# Binder design against a tail assembly chaperone

Target, a tail assembly chaperone: MSNKPWLKKKDERVINVMGAEITLKKISFGDSRNAIQQAFQVDPFTKKSTVDATLLGVLRALYQIKDWNLTDEEGNKLPITLDTFDNLLDEDFVSQIIKEVQEISDEVKAEEKK

Starting binder: NNEEDEDELFLELMDTLFDLFQKFMAENPGETIFEVDLGDVDPEELSEDFILMVAMEKFIELAEEKLDN

Folding the sequences together gives this model.
Amino acid sequence: MSNKPWLKKKDERVINVMGAEITLKKISFGDSRNAIQQAFQVDPFTKKSTVDATLLGVLRALYQIKDWNLTDEEGNKLPITLDTFDNLLDEDFVSQIIKEVQEISDEVKAEEKK
Amino acid sequence: NNEEDEDELFLELMDTLFDLFQKFMAENPGETIFEVDLGDVDPEELSEDFILMVAMEKFIELAEEKLDN
Repeated sequence: MSNKPWLKKKDERVINVMGAEITLKKISFGDSRNAIQQAFQVDPFTKKSTVDATLLGVLRALYQIKDWNLTDEEGNKLPITLDTFDNLLDEDFVSQIIKEVQEISDEVKAEEKK
Repeated sequence: NNEEDEDELFLELMDTLFDLFQKFMAENPGETIFEVDLGDVDPEELSEDFILMVAMEKFIELAEEKLDN
């Protein structure tokens, strides 16, 4: 595997964000729909909708994370959940994850078009 | 048939929305919550999924307008 660079890579990718190792997976259609359903608050009776763009970005990134090596101060692995993003992780670190996950997604889409 | 067409439209809207999202947020770093008008949606005649797609379309229009000079 590691000595055969001509083979297609598996769908999993490992990235490094500020020293943390994050294993990515391909987002499913259902997870993408769920992210949108959570970020969009639709009221058909008032005929208005609100969109939380930050939540959308966080959920899209969260649903693409298979594993990570993040731990708390006691060495316990942090759960891969929205609560961790909202309450435990530094804002700049979250922003960097969102940015880098999106950049990987854009690269994958470009390669698939080729 | 209609379900397959709605899934394809939803996928196209998701792709469009996500492509705009990165650029939109980079140009509007202090704005995280947005409101859009759905227009004349009829909840008795339209599915919840369709109304959500209308909301996505309206947000895409808003984002494109904010990105234009």

All structures and binding outcomes here come from computational prediction, and none has been measured experimentally.

## The binder's helices

Design 1 makes M14F/Q22H in helix 1 of the starting binder. Met14 lies against the target's Phe29, Ser32 and Ile36, and Gln22 against its Gln102. The modelled interaction gets stronger, and this design becomes the parent. Phe14 gives up Phe29 but adds target Ile27, Ala35, Leu56 and Arg60, while His22 stays on Gln102. The ring probably fills a largely nonpolar pocket better, though neither edit is tried alone.

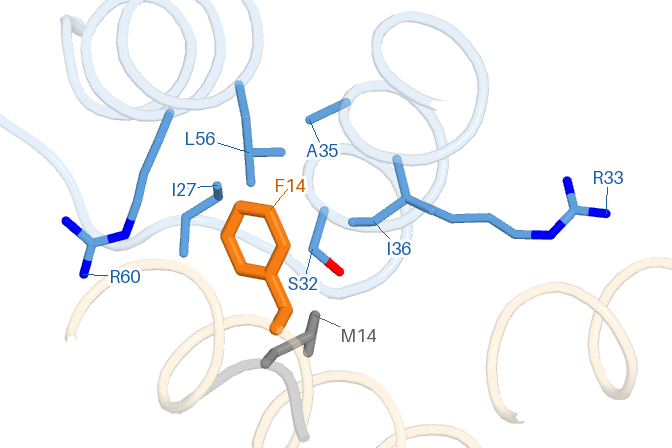
M14F near target Ser32, Ile36, Leu56 and Arg60, with the old side chain gray, the new one orange and target residues blue. Here and below, any dashes link polar atoms that lie close in one sampled model; only those that persist from model to model count as bonds in the text.

In design 2, M25Y/D49Q, the edits replace a helix 1 contact with target Ala53 and a helix 2 salt bridge to target Arg33. It comes out behind the parent in the prediction. Tyr25 only grazes target Thr54, and neutral Gln49 moves to target Phe29. Either lost contact could be responsible.

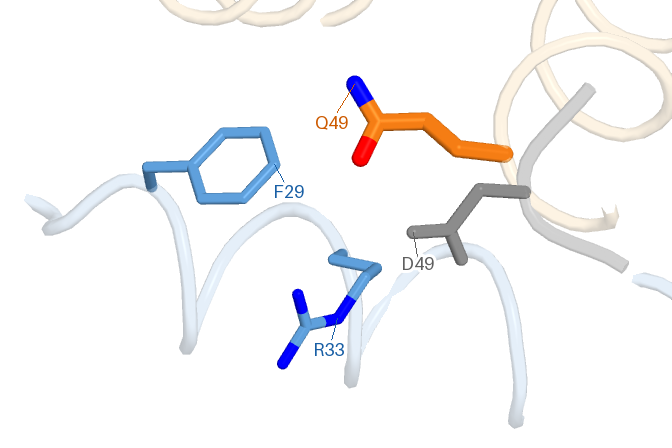
D49Q with target Phe29 and Arg33.

Design 3 is L17I, at a helix 1 leucine touching target Phe40 and Leu56. It is predicted to bind more weakly, so the leucine stays. Ile17 reaches only Phe40, suggesting that this site depends on side-chain shape as well as hydrophobicity.

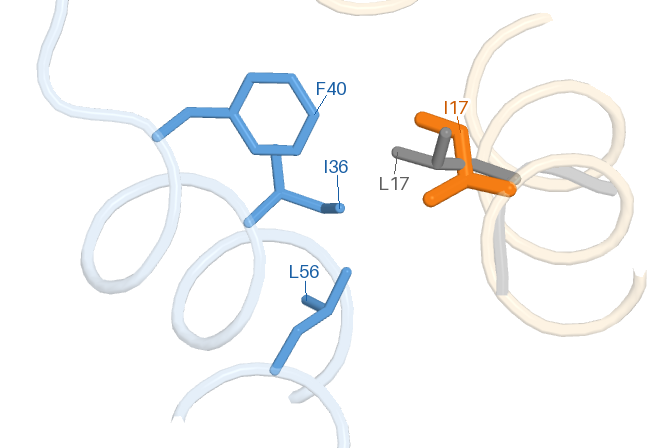
L17I with target Ile36, Phe40 and Leu56.

## The strand pairing

Design 4 combines E35D/L38I. The binder's strand residue Glu35 rests on target Thr50, and Leu38, in the following loop, lies along target Lys47, Lys48 and Ser49, with a backbone hydrogen bond to Lys47. The pair is predicted to destabilize the complex and is dropped. Asp35 hydrogen-bonds to Thr50, and Ile38 keeps the leucine's contacts, so the contacts offer no clear cause.

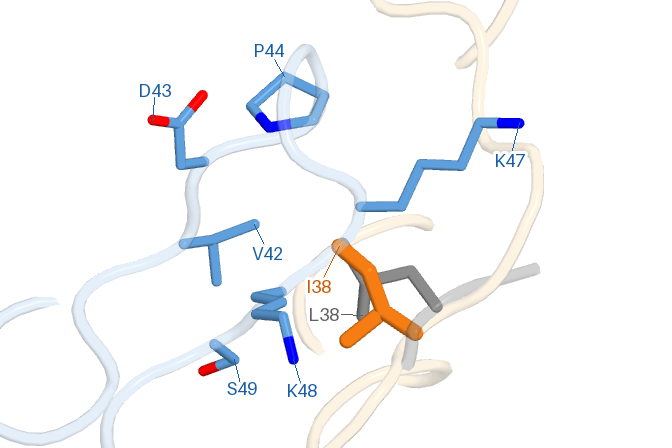
L38I beside target Lys47, Lys48 and Ser49.

Design 5, D7E/I33E, changes Asp7, on helix 1 next to target Phe29, and Ile33, on the strand against target Asp52. It comes out ahead in the prediction and is the new parent. Glu7 still touches Phe29, and Glu33 puts a negative charge near Asp52, which would ordinarily repel it. The contacts do not explain the gain.

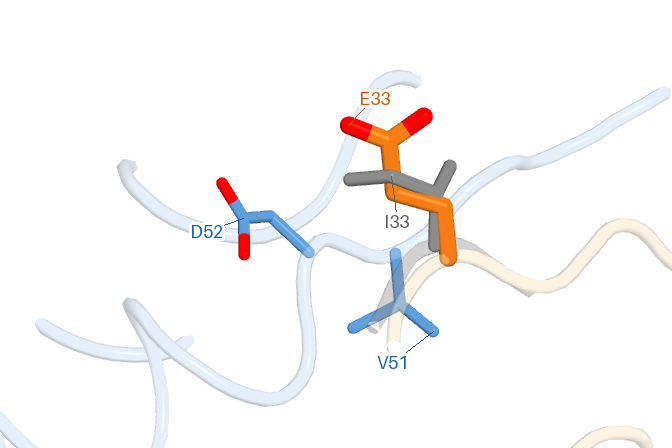
I33E with target Val51 and Asp52.

## Around target Arg60 and Ala53

Design 6 carries D15N/E48D. The binder's Asp15 (helix 1) forms a salt bridge with target Arg60, and its Glu48 (helix 2) hydrogen-bonds to target Gln37. Predicted binding is essentially unchanged, and the parent stays. Asn15 holds Arg60 through a hydrogen bond, Asp48 has no steady partner, and binder Glu33 is no longer close to target Asp52. Neither original interaction appears essential.

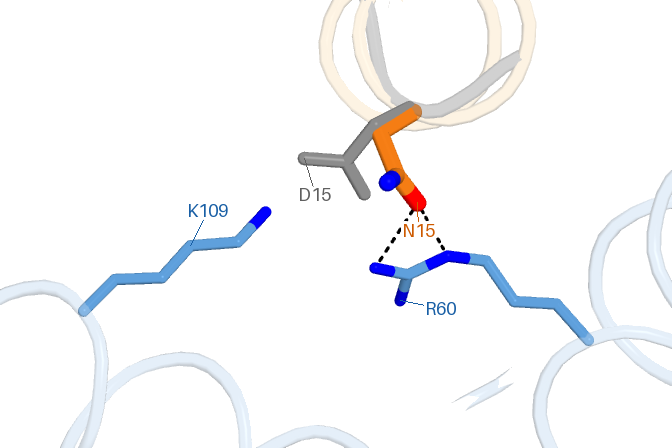
D15N with target Arg60 and Lys109.

F21Q, design 7, replaces a helix 1 ring that sits on target Val51 and Ala53. The modelled interaction gets weaker, and the edit is discarded. Gln21 touches target Leu56 and hydrogen-bonds to the Ala53 backbone, but leaves Val51. Binder Phe14 also loses target Leu56, and binder Phe34 loses Val51. The new polar contacts, including a salt bridge from binder Glu35 to target Lys48, apparently cannot make up for a loosened hydrophobic cluster.

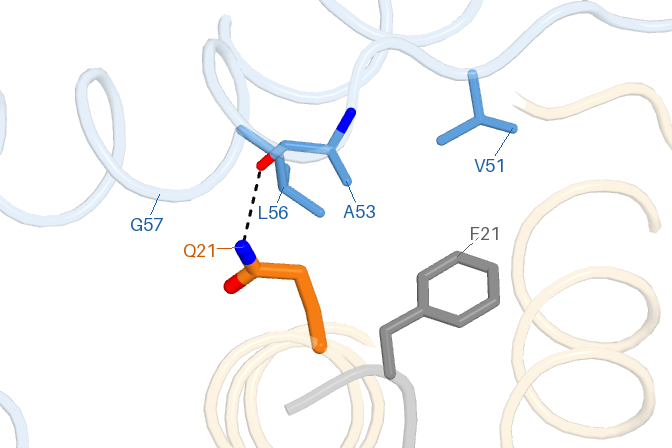
F21Q among target Val51, Ala53, Leu56 and Gly57.

Design 8 makes T32K in the loop entering the binder's strand, where Thr32 shares a backbone hydrogen bond with target Ala53. The prediction puts it behind the parent. Lys32 keeps that bond, so the contacts leave the loss unexplained. Threonine's branched side chain may better support an extended backbone here.

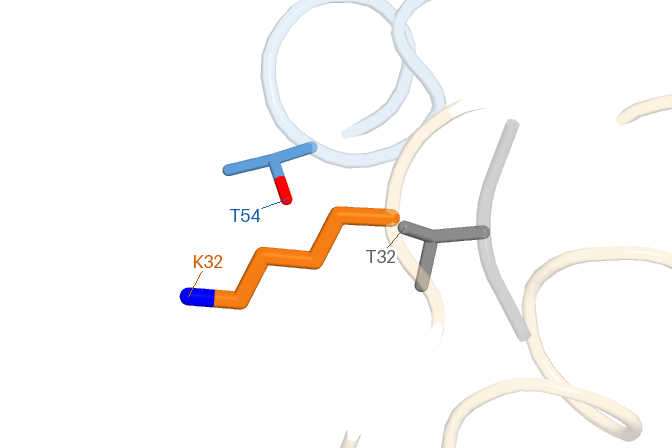
T32K next to target Thr54.

## Around target Ile36 and Phe40

Design 9 is L52E, at a helix 2 residue touching target Ile36. It comes out level with the parent in the prediction and is not kept. Glu52 still touches Ile36, while binder Glu48 loses its hydrogen bond to target Gln37. The leucine seems to contribute little that glutamate's carbon chain cannot supply.

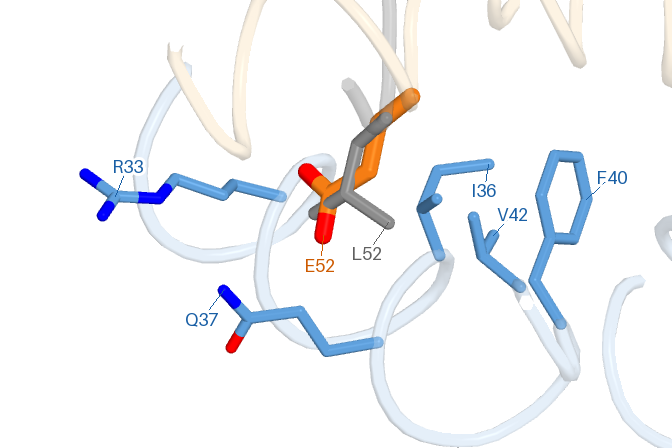
L52E near target Ile36, Gln37 and Phe40.

With L17W, design 10 returns to the leucine contacting target Phe40 and Leu56. It is predicted to bind far more weakly and is set aside. The binder can no longer be placed reliably, so its contacts are unknown. Tryptophan is probably too large for a site that fits leucine closely.

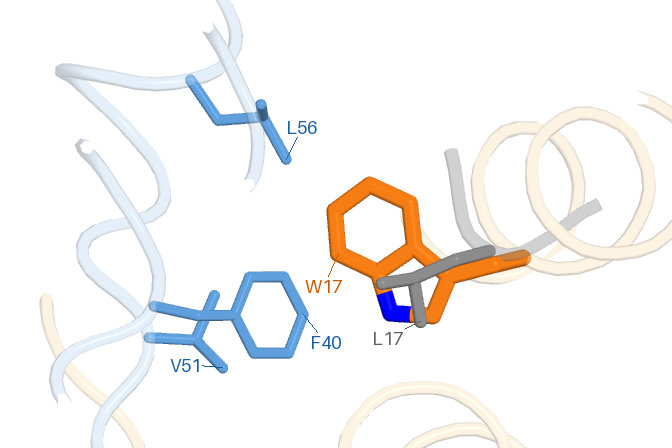
L17W with target Phe40, Val51 and Leu56.

Design 11 tries L52Y, again replacing the leucine on target Ile36. The edit is predicted to stabilize the complex, and this design becomes the parent. Tyr52 spans target Ile36, Gln37 and Phe40. Binder Phe21 gains target Leu56 and binder Ile51 gains target Val42, although the hydrogen bond from binder Glu48 to Gln37 goes. The ring likely covers surface that neither leucine nor glutamate reaches.

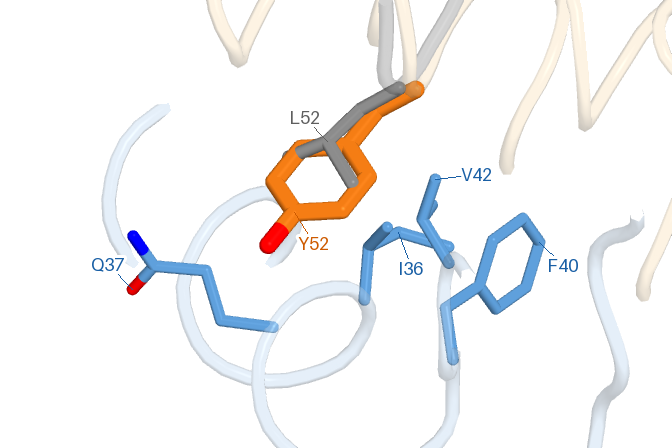
L52Y with target Ile36, Gln37, Phe40 and Val42.

Design 12 pairs L17Y/A55L. Both Leu17 and the helix 2 residue Ala55 touch target Phe40, and Leu17 also touches target Leu56. It falls far behind the parent in the prediction, with no dependable binding arrangement. Crowding around Phe40 is plausible. The tryptophan result casts suspicion on Tyr17, but the effect of Leu55 cannot be separated.

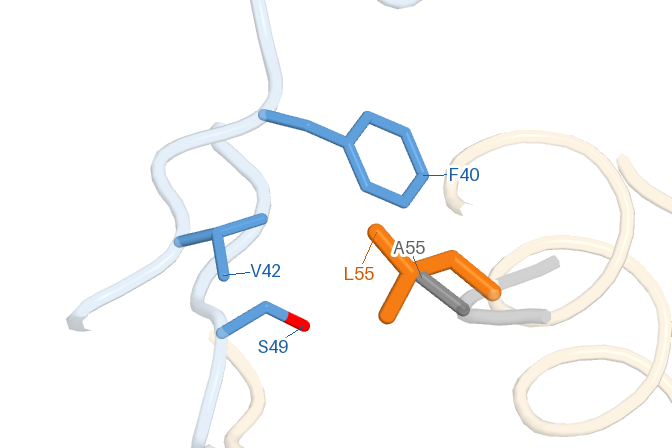
A55L with target Phe40, Val42 and Ser49.

## Along helix 1

In design 13, L11M/F18Q, the outgoing Leu11 touches target Ser28 and Phe29, and Phe18 lies across target Gly57, Arg60 and Gln102. The modelled interaction is about as strong as before, so the parent is retained. Met11 keeps the same partners, while Gln18 touches Arg60 and hydrogen-bonds to the backbone of target Leu56. Binder Asp15 gains a salt bridge to target Lys109 and binder Asp19 a hydrogen bond to Gln102, but binder Leu17 loses Leu56. The polar gains may offset the lost packing.

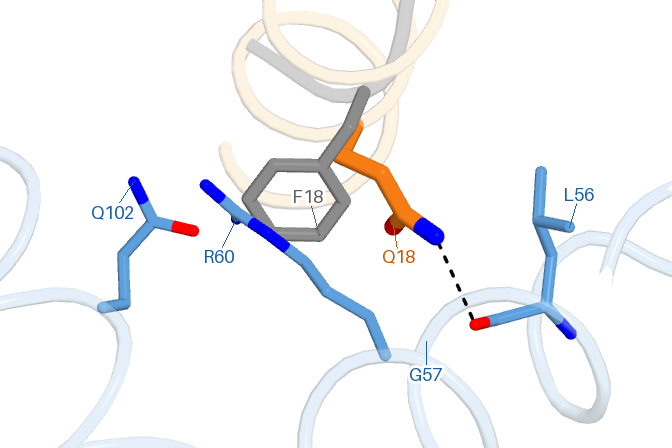
F18Q with target Leu56, Gly57, Arg60 and Gln102.

Design 14 makes L11F alone, at the same contact with target Ser28 and Phe29. Predicted binding is weaker, and Leu11 remains. Phe11 shifts to target Ile27 and Ser32. A rigid ring seems unable to sit where leucine and methionine both do.

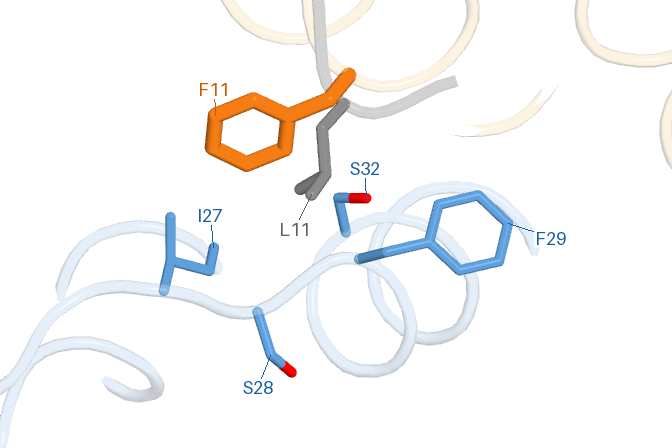
L11F with target Ile27, Ser28, Phe29 and Ser32.

## The loop beside target Lys47

Design 15, V41Y, edits a binder loop residue that only brushes target Lys47. The prediction shows no real change, and the edit is left out. Tyr41 rests against Lys47 and adds a hydrogen bond involving the backbone. Such contacts may be too exposed to add much.

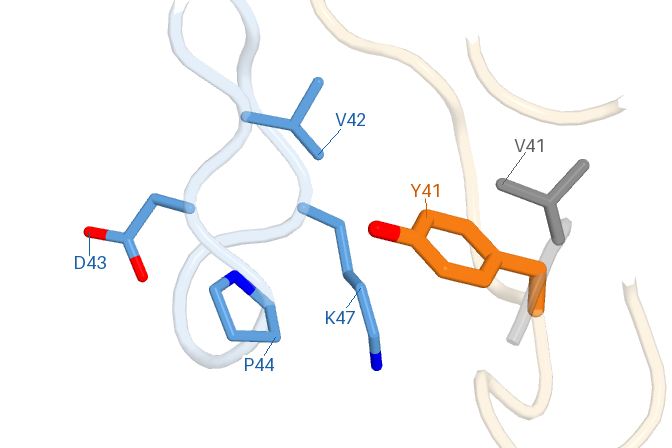
V41Y near target Pro44 and Lys47.

Design 16 takes L38I by itself, replacing the leucine that runs along target Lys47, Lys48 and Ser49. It ties with the parent in the prediction and is not adopted. Ile38 keeps the backbone bond to Lys47 but loses Ser49. Binder Asp40 gains a salt bridge to Lys47, and binder Phe21 loses target Leu56. This tolerance points to E35D as the likelier cost in design 4, although the parents differ.

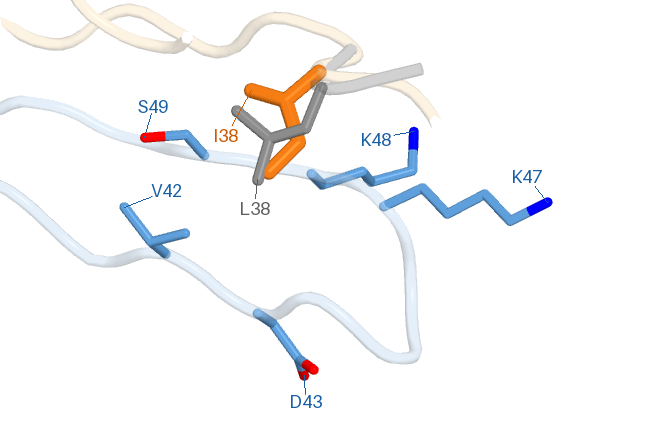
L38I with target Val42, Lys47, Lys48 and Ser49.

## The interface as a whole

The best overall is design 11, carrying D7E/M14F/Q22H/I33E/L52Y. It is predicted to bind far more tightly than the starting binder, with a confidently modelled interface.

Final binder: NNEEDEEELFLELFDTLFDLFHKFMAENPGETEFEVDLGDVDPEELSEDFIYMVAMEKFIELAEEKLDN

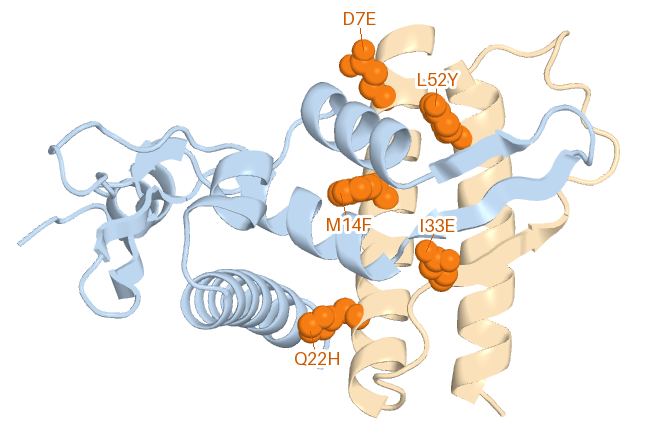
The final complex, with the target pale blue, the binder pale orange and side chains that differ from the start as orange spheres.

The predictions favor hydrophobic coverage of the target's Phe29, Ile36, Phe40, Val51 and Leu56. On the binder, that means tyrosine at 52, phenylalanine at 21 and probably at 14, supported by Phe10, Met56 and Phe59. Position 17 favors leucine, and 11 favors leucine or perhaps methionine.

The binder's Thr32, Phe34, Val36 and Leu38 pair through their backbones with the target's Ala53, Val51, Ser49 and Lys47. The predictions favor keeping threonine at 32 and, less certainly, glutamate at 35. They also tentatively support Met25 and an acid at 49 facing target Arg33, which are only edited together. Binder positions 15, 18, 38, 41 and 48 appear more tolerant.

The edits to avoid, by these predictions, are isoleucine or a large ring at binder position 17, phenylalanine at 11, glutamine at 21 and lysine at 32. Added bulk is favored where it extends over open hydrophobic surface, and new hydrogen bonds alone bring no predicted gain.